Substitutions in a nanobody designed against a nucleoid-associated protein

The target is nucleoid-associated protein NCTC10166_00348 from Mycoplasmatota: MNIQELMKQAKKMQKELSKKQDDLKEKEFTFSKQGIDIVMYGDRQIKSLTINPVLIDPEDKETLEDLIIITINEALKELDKKHDELLPKGV

The starting binder is a nanobody: DVQLVESGGGLVQPGGSLRLSCAASESIVGKYTMAWYRQGPGEQRELVAVINKRGRPRYADSVKGRFTISRDNAKNMVYLLMSNLRPEDTAVYYCNRIGGEPWGQGTQVTVSS

The target site combines an acidic stretch (D57, E59, D60, E62), hydrophobic helical residues (V54, L55, L67, I70) with T63 and D66 nearby, and a strand-to-loop turn bearing K33 and Q34. The binder's CDR2 faces the acidic stretch and V54, while CDR3 reaches L67 and Q34. Numbering is sequential along each chain, with no antibody scheme. All structures and outcomes here come from modelling, and none has been checked by experiment.

The starting design is the current lead, and the first variant applies T33W, I98T and G99Y to it. In CDR1, T33 hydrogen-bonds to target D60 and T63. In CDR3, I98 rests against target L55, T63 and L67, and the G99 backbone hydrogen-bonds to target Q34. Computed binding goes down, and no reliable complex emerges. Crowding by two aromatic rings or the loss of hydrophobic surface at 98 could be responsible.

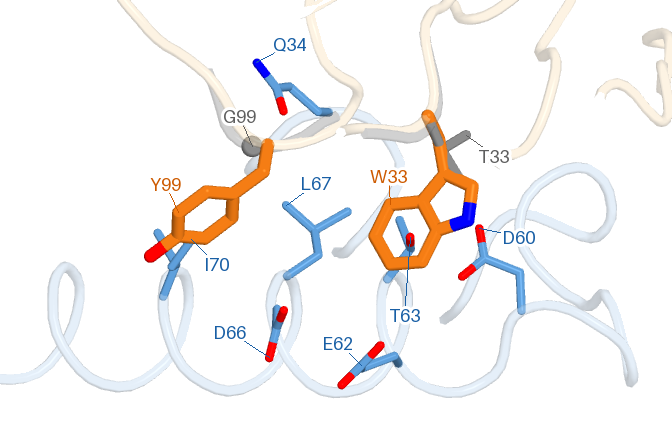
G99Y and T33W near target Q34, D60 and T63, overlaid on the earlier pose, with old side chains gray, new ones orange and target residues blue. The close-ups each come from a single predicted structure, whose polar contacts are dashed; the text counts only contacts that most of the models share.

The next variant combines T33E and G99E with R54P, which replaces a CDR2 arginine that only grazes target E59. It is predicted to bind more weakly, with no settled orientation. Two added carboxylates plausibly suit an acidic surface poorly.

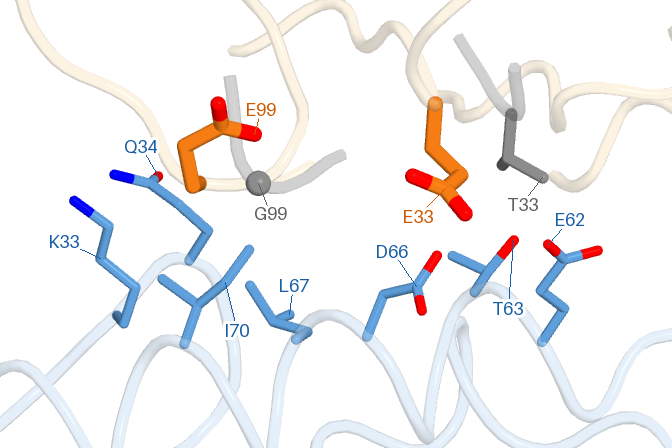
G99E and T33E with target Q34, E62, T63 and D66.

N52Y changes a CDR2 asparagine that hydrogen-bonds to target D57 and lies against D60. Computed binding drops, and the placement becomes uncertain. A large ring probably cannot reproduce the amide's close polar fit.

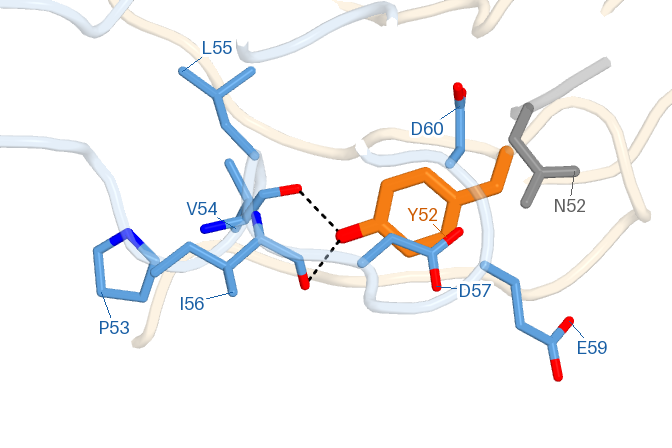
N52Y beside target D57, E59 and D60.

T33L, N52S and R54K together alter three binder residues facing target D57, E59, D60 and T63. The prediction is weaker binding, without a dependable structure. Leucine cannot make threonine's hydrogen bonds and serine is shorter than asparagine, but their effects cannot be separated.

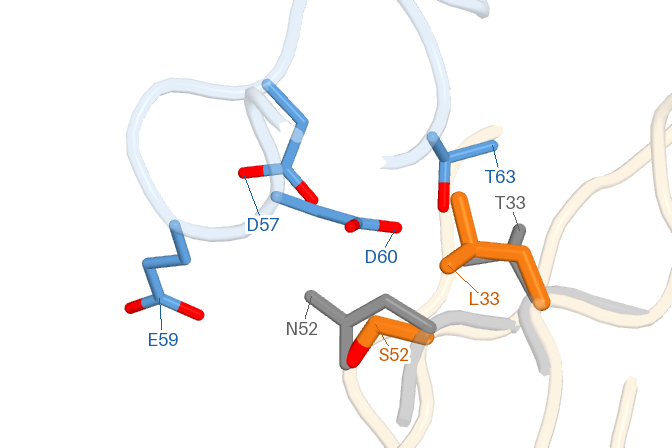
N52S and T33L near target D57, D60 and T63, overlaid on the earlier pose.

G99T adds a side chain where glycine reaches target Q34 through its backbone. Computed binding is essentially unchanged, and the substitution is not kept. T99 touches target L67 and I70 but loses the bond to Q34, which suggests an even trade.

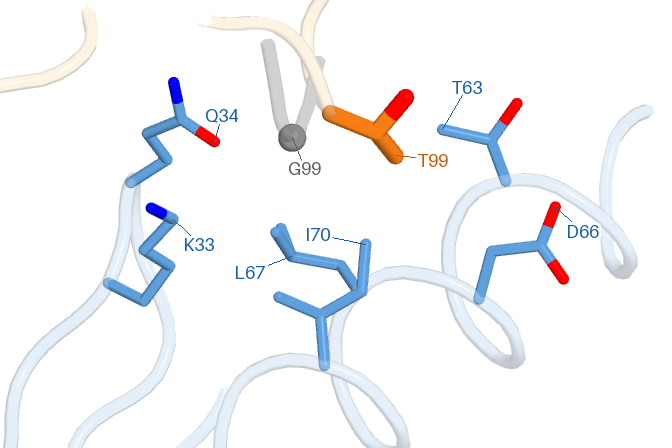
G99T with target Q34, L67 and I70.

Another variant joins T33S and I98F, both at residues touching target T63, with R58L. In CDR2, R58 hydrogen-bonds to the backbone of target V54 and I56 and lies along D57. Predicted binding weakens, leaving the arrangement unresolved. Leucine has no side-chain donor for those bonds, though the other substitutions may also contribute.

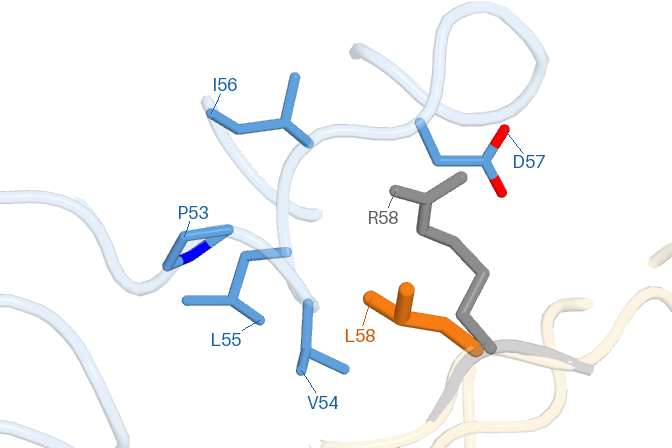
R58L near target V54, I56 and D57, overlaid on the earlier pose.

R56I removes a CDR2 arginine that leans on target E59 and forms a salt bridge with it. Computed binding goes down, and the binder cannot be placed with confidence. A hydrocarbon side chain is probably a poor neighbor for the carboxylate.

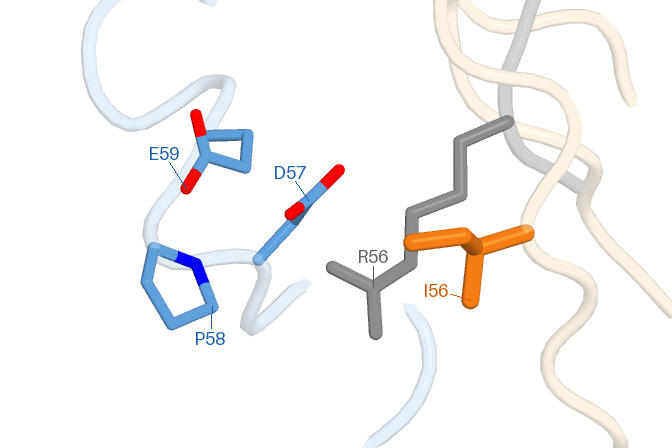
R56I beside target E59.

T33D and G99D come next, along with E101Q in CDR3. Binder E101 forms a salt bridge with target K33 but also sits near the like-charged target E74. This variant is predicted to bind more weakly and yields no trustworthy complex. The lost bridge and the aspartates near an acidic surface are both possible causes.

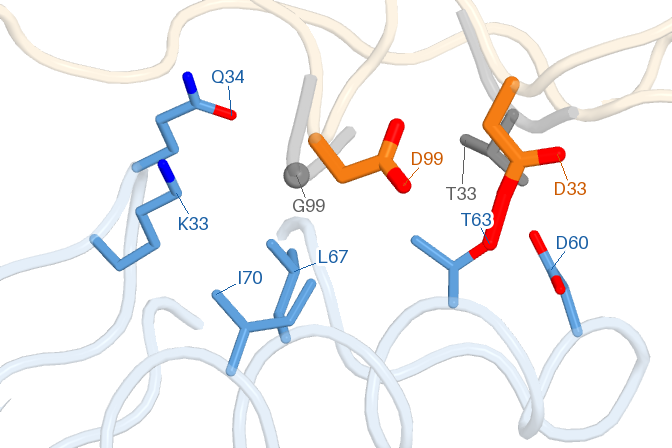
G99D and T33D with target K33, Q34, D60 and T63.

R58K keeps the positive charge of the residue that bonds to the backbone of target V54 and I56. Computed binding falls, with no clear docking geometry. Charge alone seems insufficient here, and the geometry of the hydrogen-bond donors may matter more.

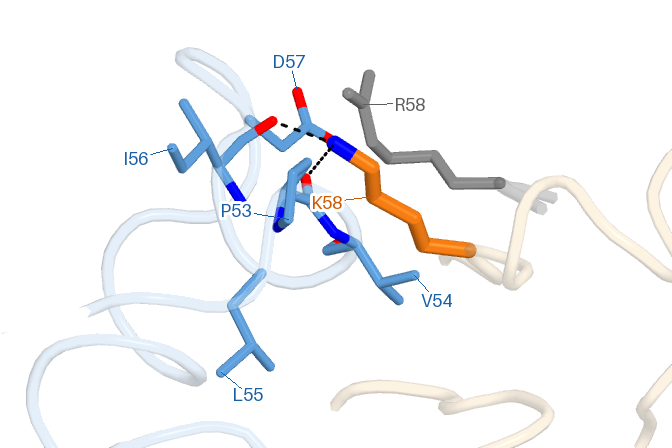
R58K near target V54, I56 and D57.

R56Y puts an aromatic ring in place of the arginine paired with target E59. Weaker binding is predicted, and the pose is doubtful. Tyrosine has a hydroxyl, but the rigid ring may hold it too far out to meet the carboxylate.

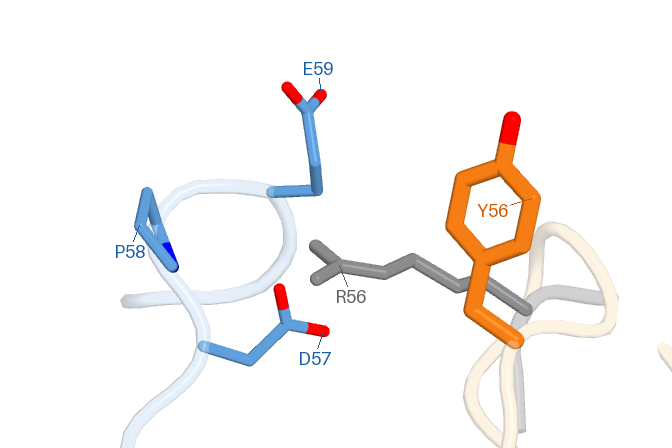
R56Y beside target E59.

R58H, G99L and G100F change the arginine bonded to the target backbone and both CDR3 glycines, whose backbones bond to target Q34. Computed binding declines, and no convincing complex forms. Two bulky residues may distort the loop, although R58H could matter as well.

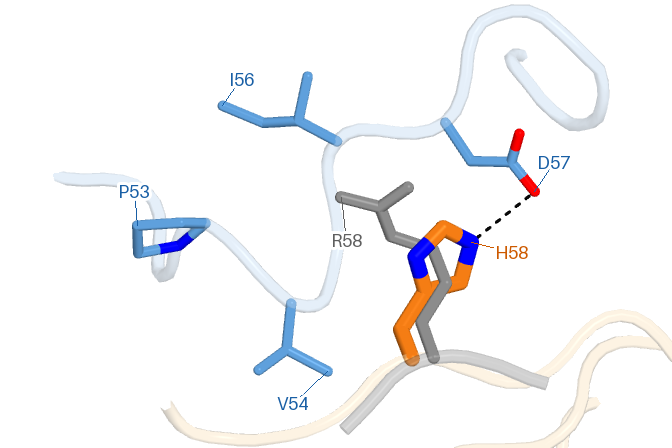
R58H near target V54, I56 and D57.

R54G, R58G and G99Y remove two arginines, which touch target E59 and the V54 to D57 segment, and add a ring near target Q34. The variant is expected to bind more weakly, and its position is undetermined. Lost CDR2 contacts or crowding at 99 could account for this.

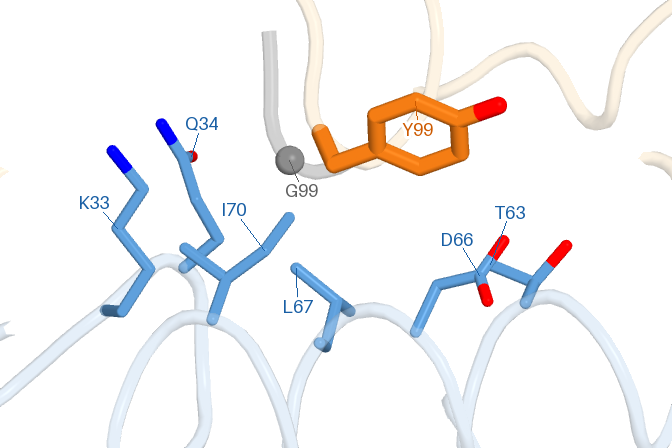
G99Y with target Q34, D66, L67 and I70.

K53P, in CDR2, replaces a lysine that forms a salt bridge with target E62. It comes with R54S and G99A, near target E59 and Q34. Computed binding goes down, again without a credible pose. Proline removes the bridge and may reshape CDR2, but it is not tested alone.

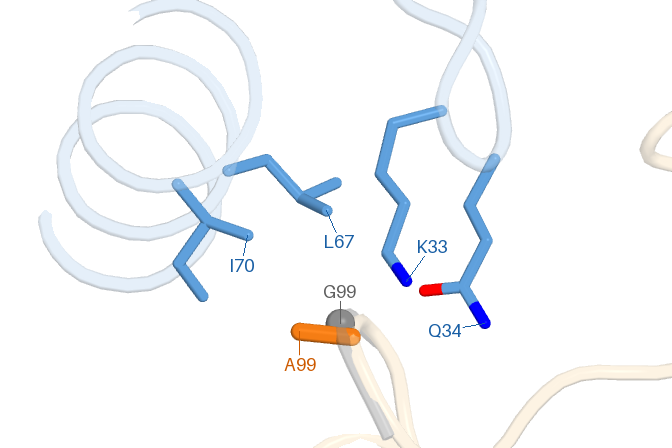
G99A with target Q34, L67 and I70.

R56T exchanges the arginine paired with target E59 for a small hydroxyl-bearing residue. It is predicted to bind more tightly and becomes the current lead. T56 hydrogen-bonds to E59, binder R54 now lies against E59 too, and binder R58 gains a bond to the backbone of target P53. Given the results with isoleucine and tyrosine, a compact donor seems to suit this position better than either bulk or charge.

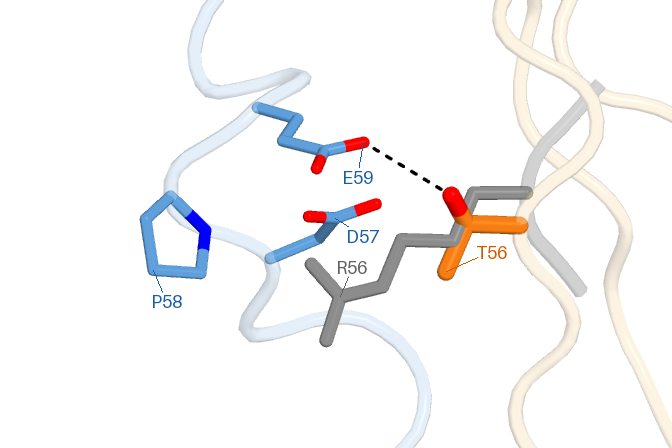
R56T beside target D57 and E59.

V50L, made on this lead, enlarges a CDR2 residue resting on target V54. Computed binding decreases. L50 touches both V54 and L55 of the target, so the contacts do not explain the loss.

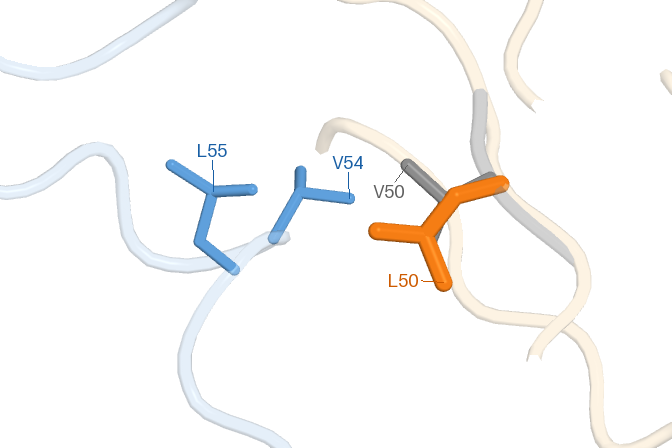
V50L against target V54 and L55.

K53N, I98M and E101Y follow. In the current lead, K53 only brushes target D60, I98 meets target L55 and T63, and E101 pairs with target K33. Computed binding falls sharply, and no reliable structure remains. Losing the salt bridge while reshaping a hydrophobic contact may be too disruptive.

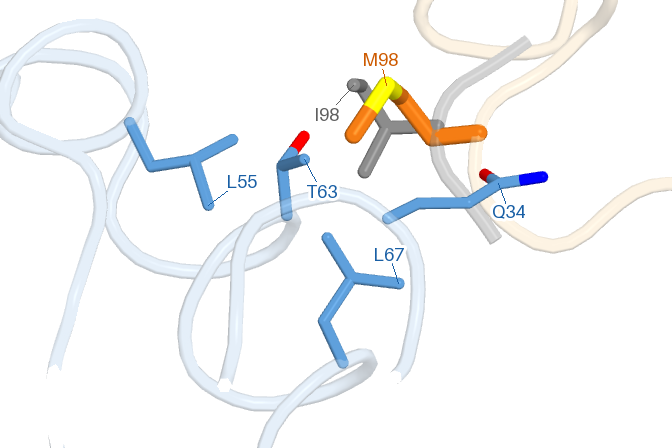
I98M with target L55, T63 and L67.

R58N shortens the residue that now bonds to the backbone of target P53, V54 and I56. Predicted binding holds about level, and the lead stays the same. N58 keeps the bond to V54 and also rests against that residue. A well-placed neutral amide apparently substitutes for arginine here.

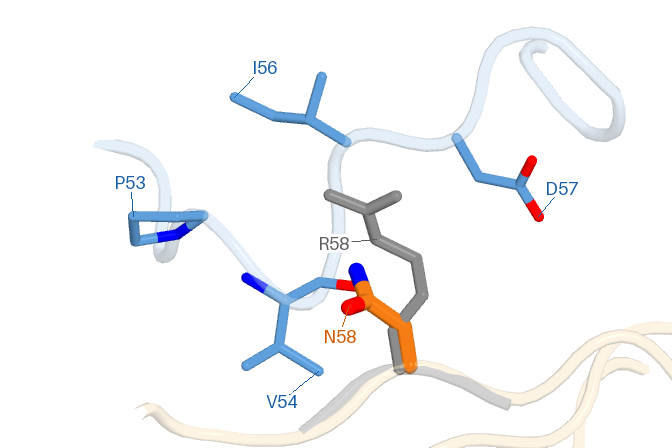
R58N near target P53, V54 and I56.

K53T and G99A, near target D60 and Q34, accompany T56R, which returns arginine to the position hydrogen-bonded to target E59. The variant is predicted to bind much more weakly, with no well-defined complex. Undoing R56T probably contributes, but the other two substitutions may add to the loss.

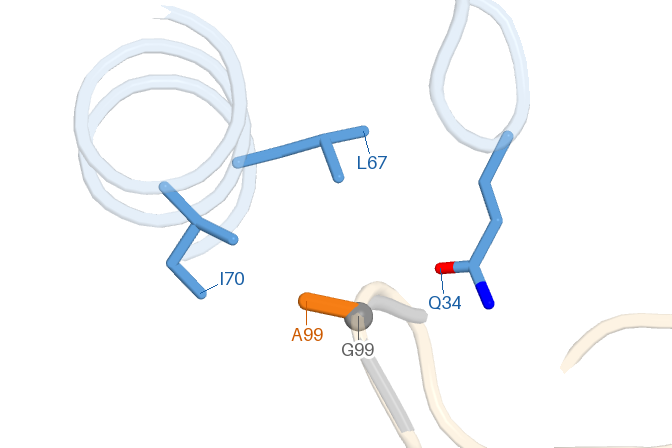
G99A with target Q34, L67 and I70.

R54S, R58N and G99P alter the residues touching target E59, the P53 to D57 segment and Q34, respectively. Computed binding goes up greatly, and this variant becomes the current lead. S54 hardly reaches E59, and N58 again bonds to and rests on target V54. P99 lies against target D66, L67 and I70. Binder Y37 and the backbone of binder R97 gain hydrogen bonds to target Q34, while I98 loses contact with target L55. Proline may stiffen CDR3 while covering the hydrophobic helix face. However, R58N alone changes little and neither of the others is tested singly, so the gain belongs to the combination.

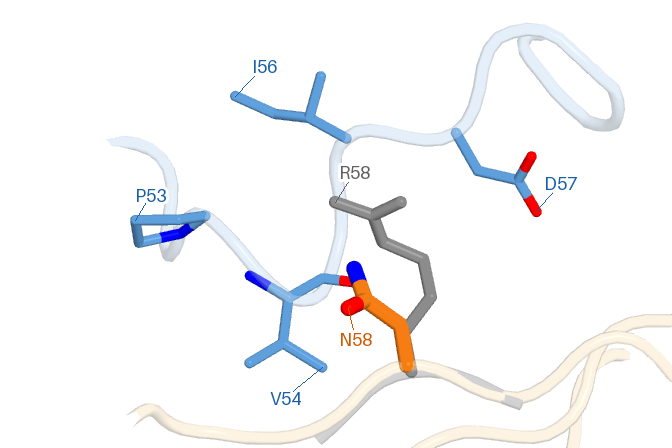
R58N with target P53, V54, I56 and D57.

The best design overall carries R54S, R56T, R58N and G99P. It is predicted to bind far more tightly than the start, though its modelled interface is only moderately certain.

Its sequence is: DVQLVESGGGLVQPGGSLRLSCAASESIVGKYTMAWYRQGPGEQRELVAVINKSGTPNYADSVKGRFTISRDNAKNMVYLLMSNLRPEDTAVYYCNRIPGEPWGQGTQVTVSS

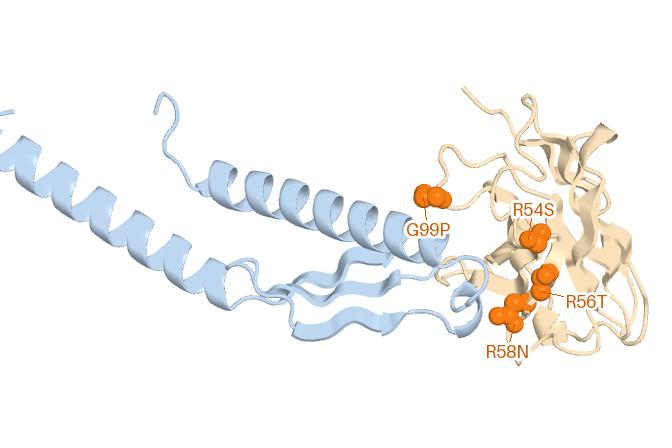
The whole final complex, with the target pale blue, the binder pale orange and the side chains that differ from the start as orange spheres.

Along the target's acidic stretch, the predictions favor compact hydrogen-bond donors: binder T33 for target D60 and T63, binder N52 for D57 and E59, and binder T56 for E59, with binder K53 supplying a salt bridge to E62. At binder position 58, asparagine or arginine can engage the backbone of target V54. The target's hydrophobic residues are best met by modest nonpolar side chains, with binder L47 and V50 on V54, I98 on T63 and L67, and P99 on L67 and I70. Target Q34 is held by binder Y37, W103 and the backbones of R97 and G100, while target K33 pairs with binder E101.

The predictions disfavor tyrosine at binder position 52, isoleucine or tyrosine at 56, lysine at 58 and leucine at 50. Replacing binder T33, K53, I98, G100 or E101, or putting an aromatic or acidic residue at 99, also accompanies weaker computed binding, though only in combinations that leave the cause open.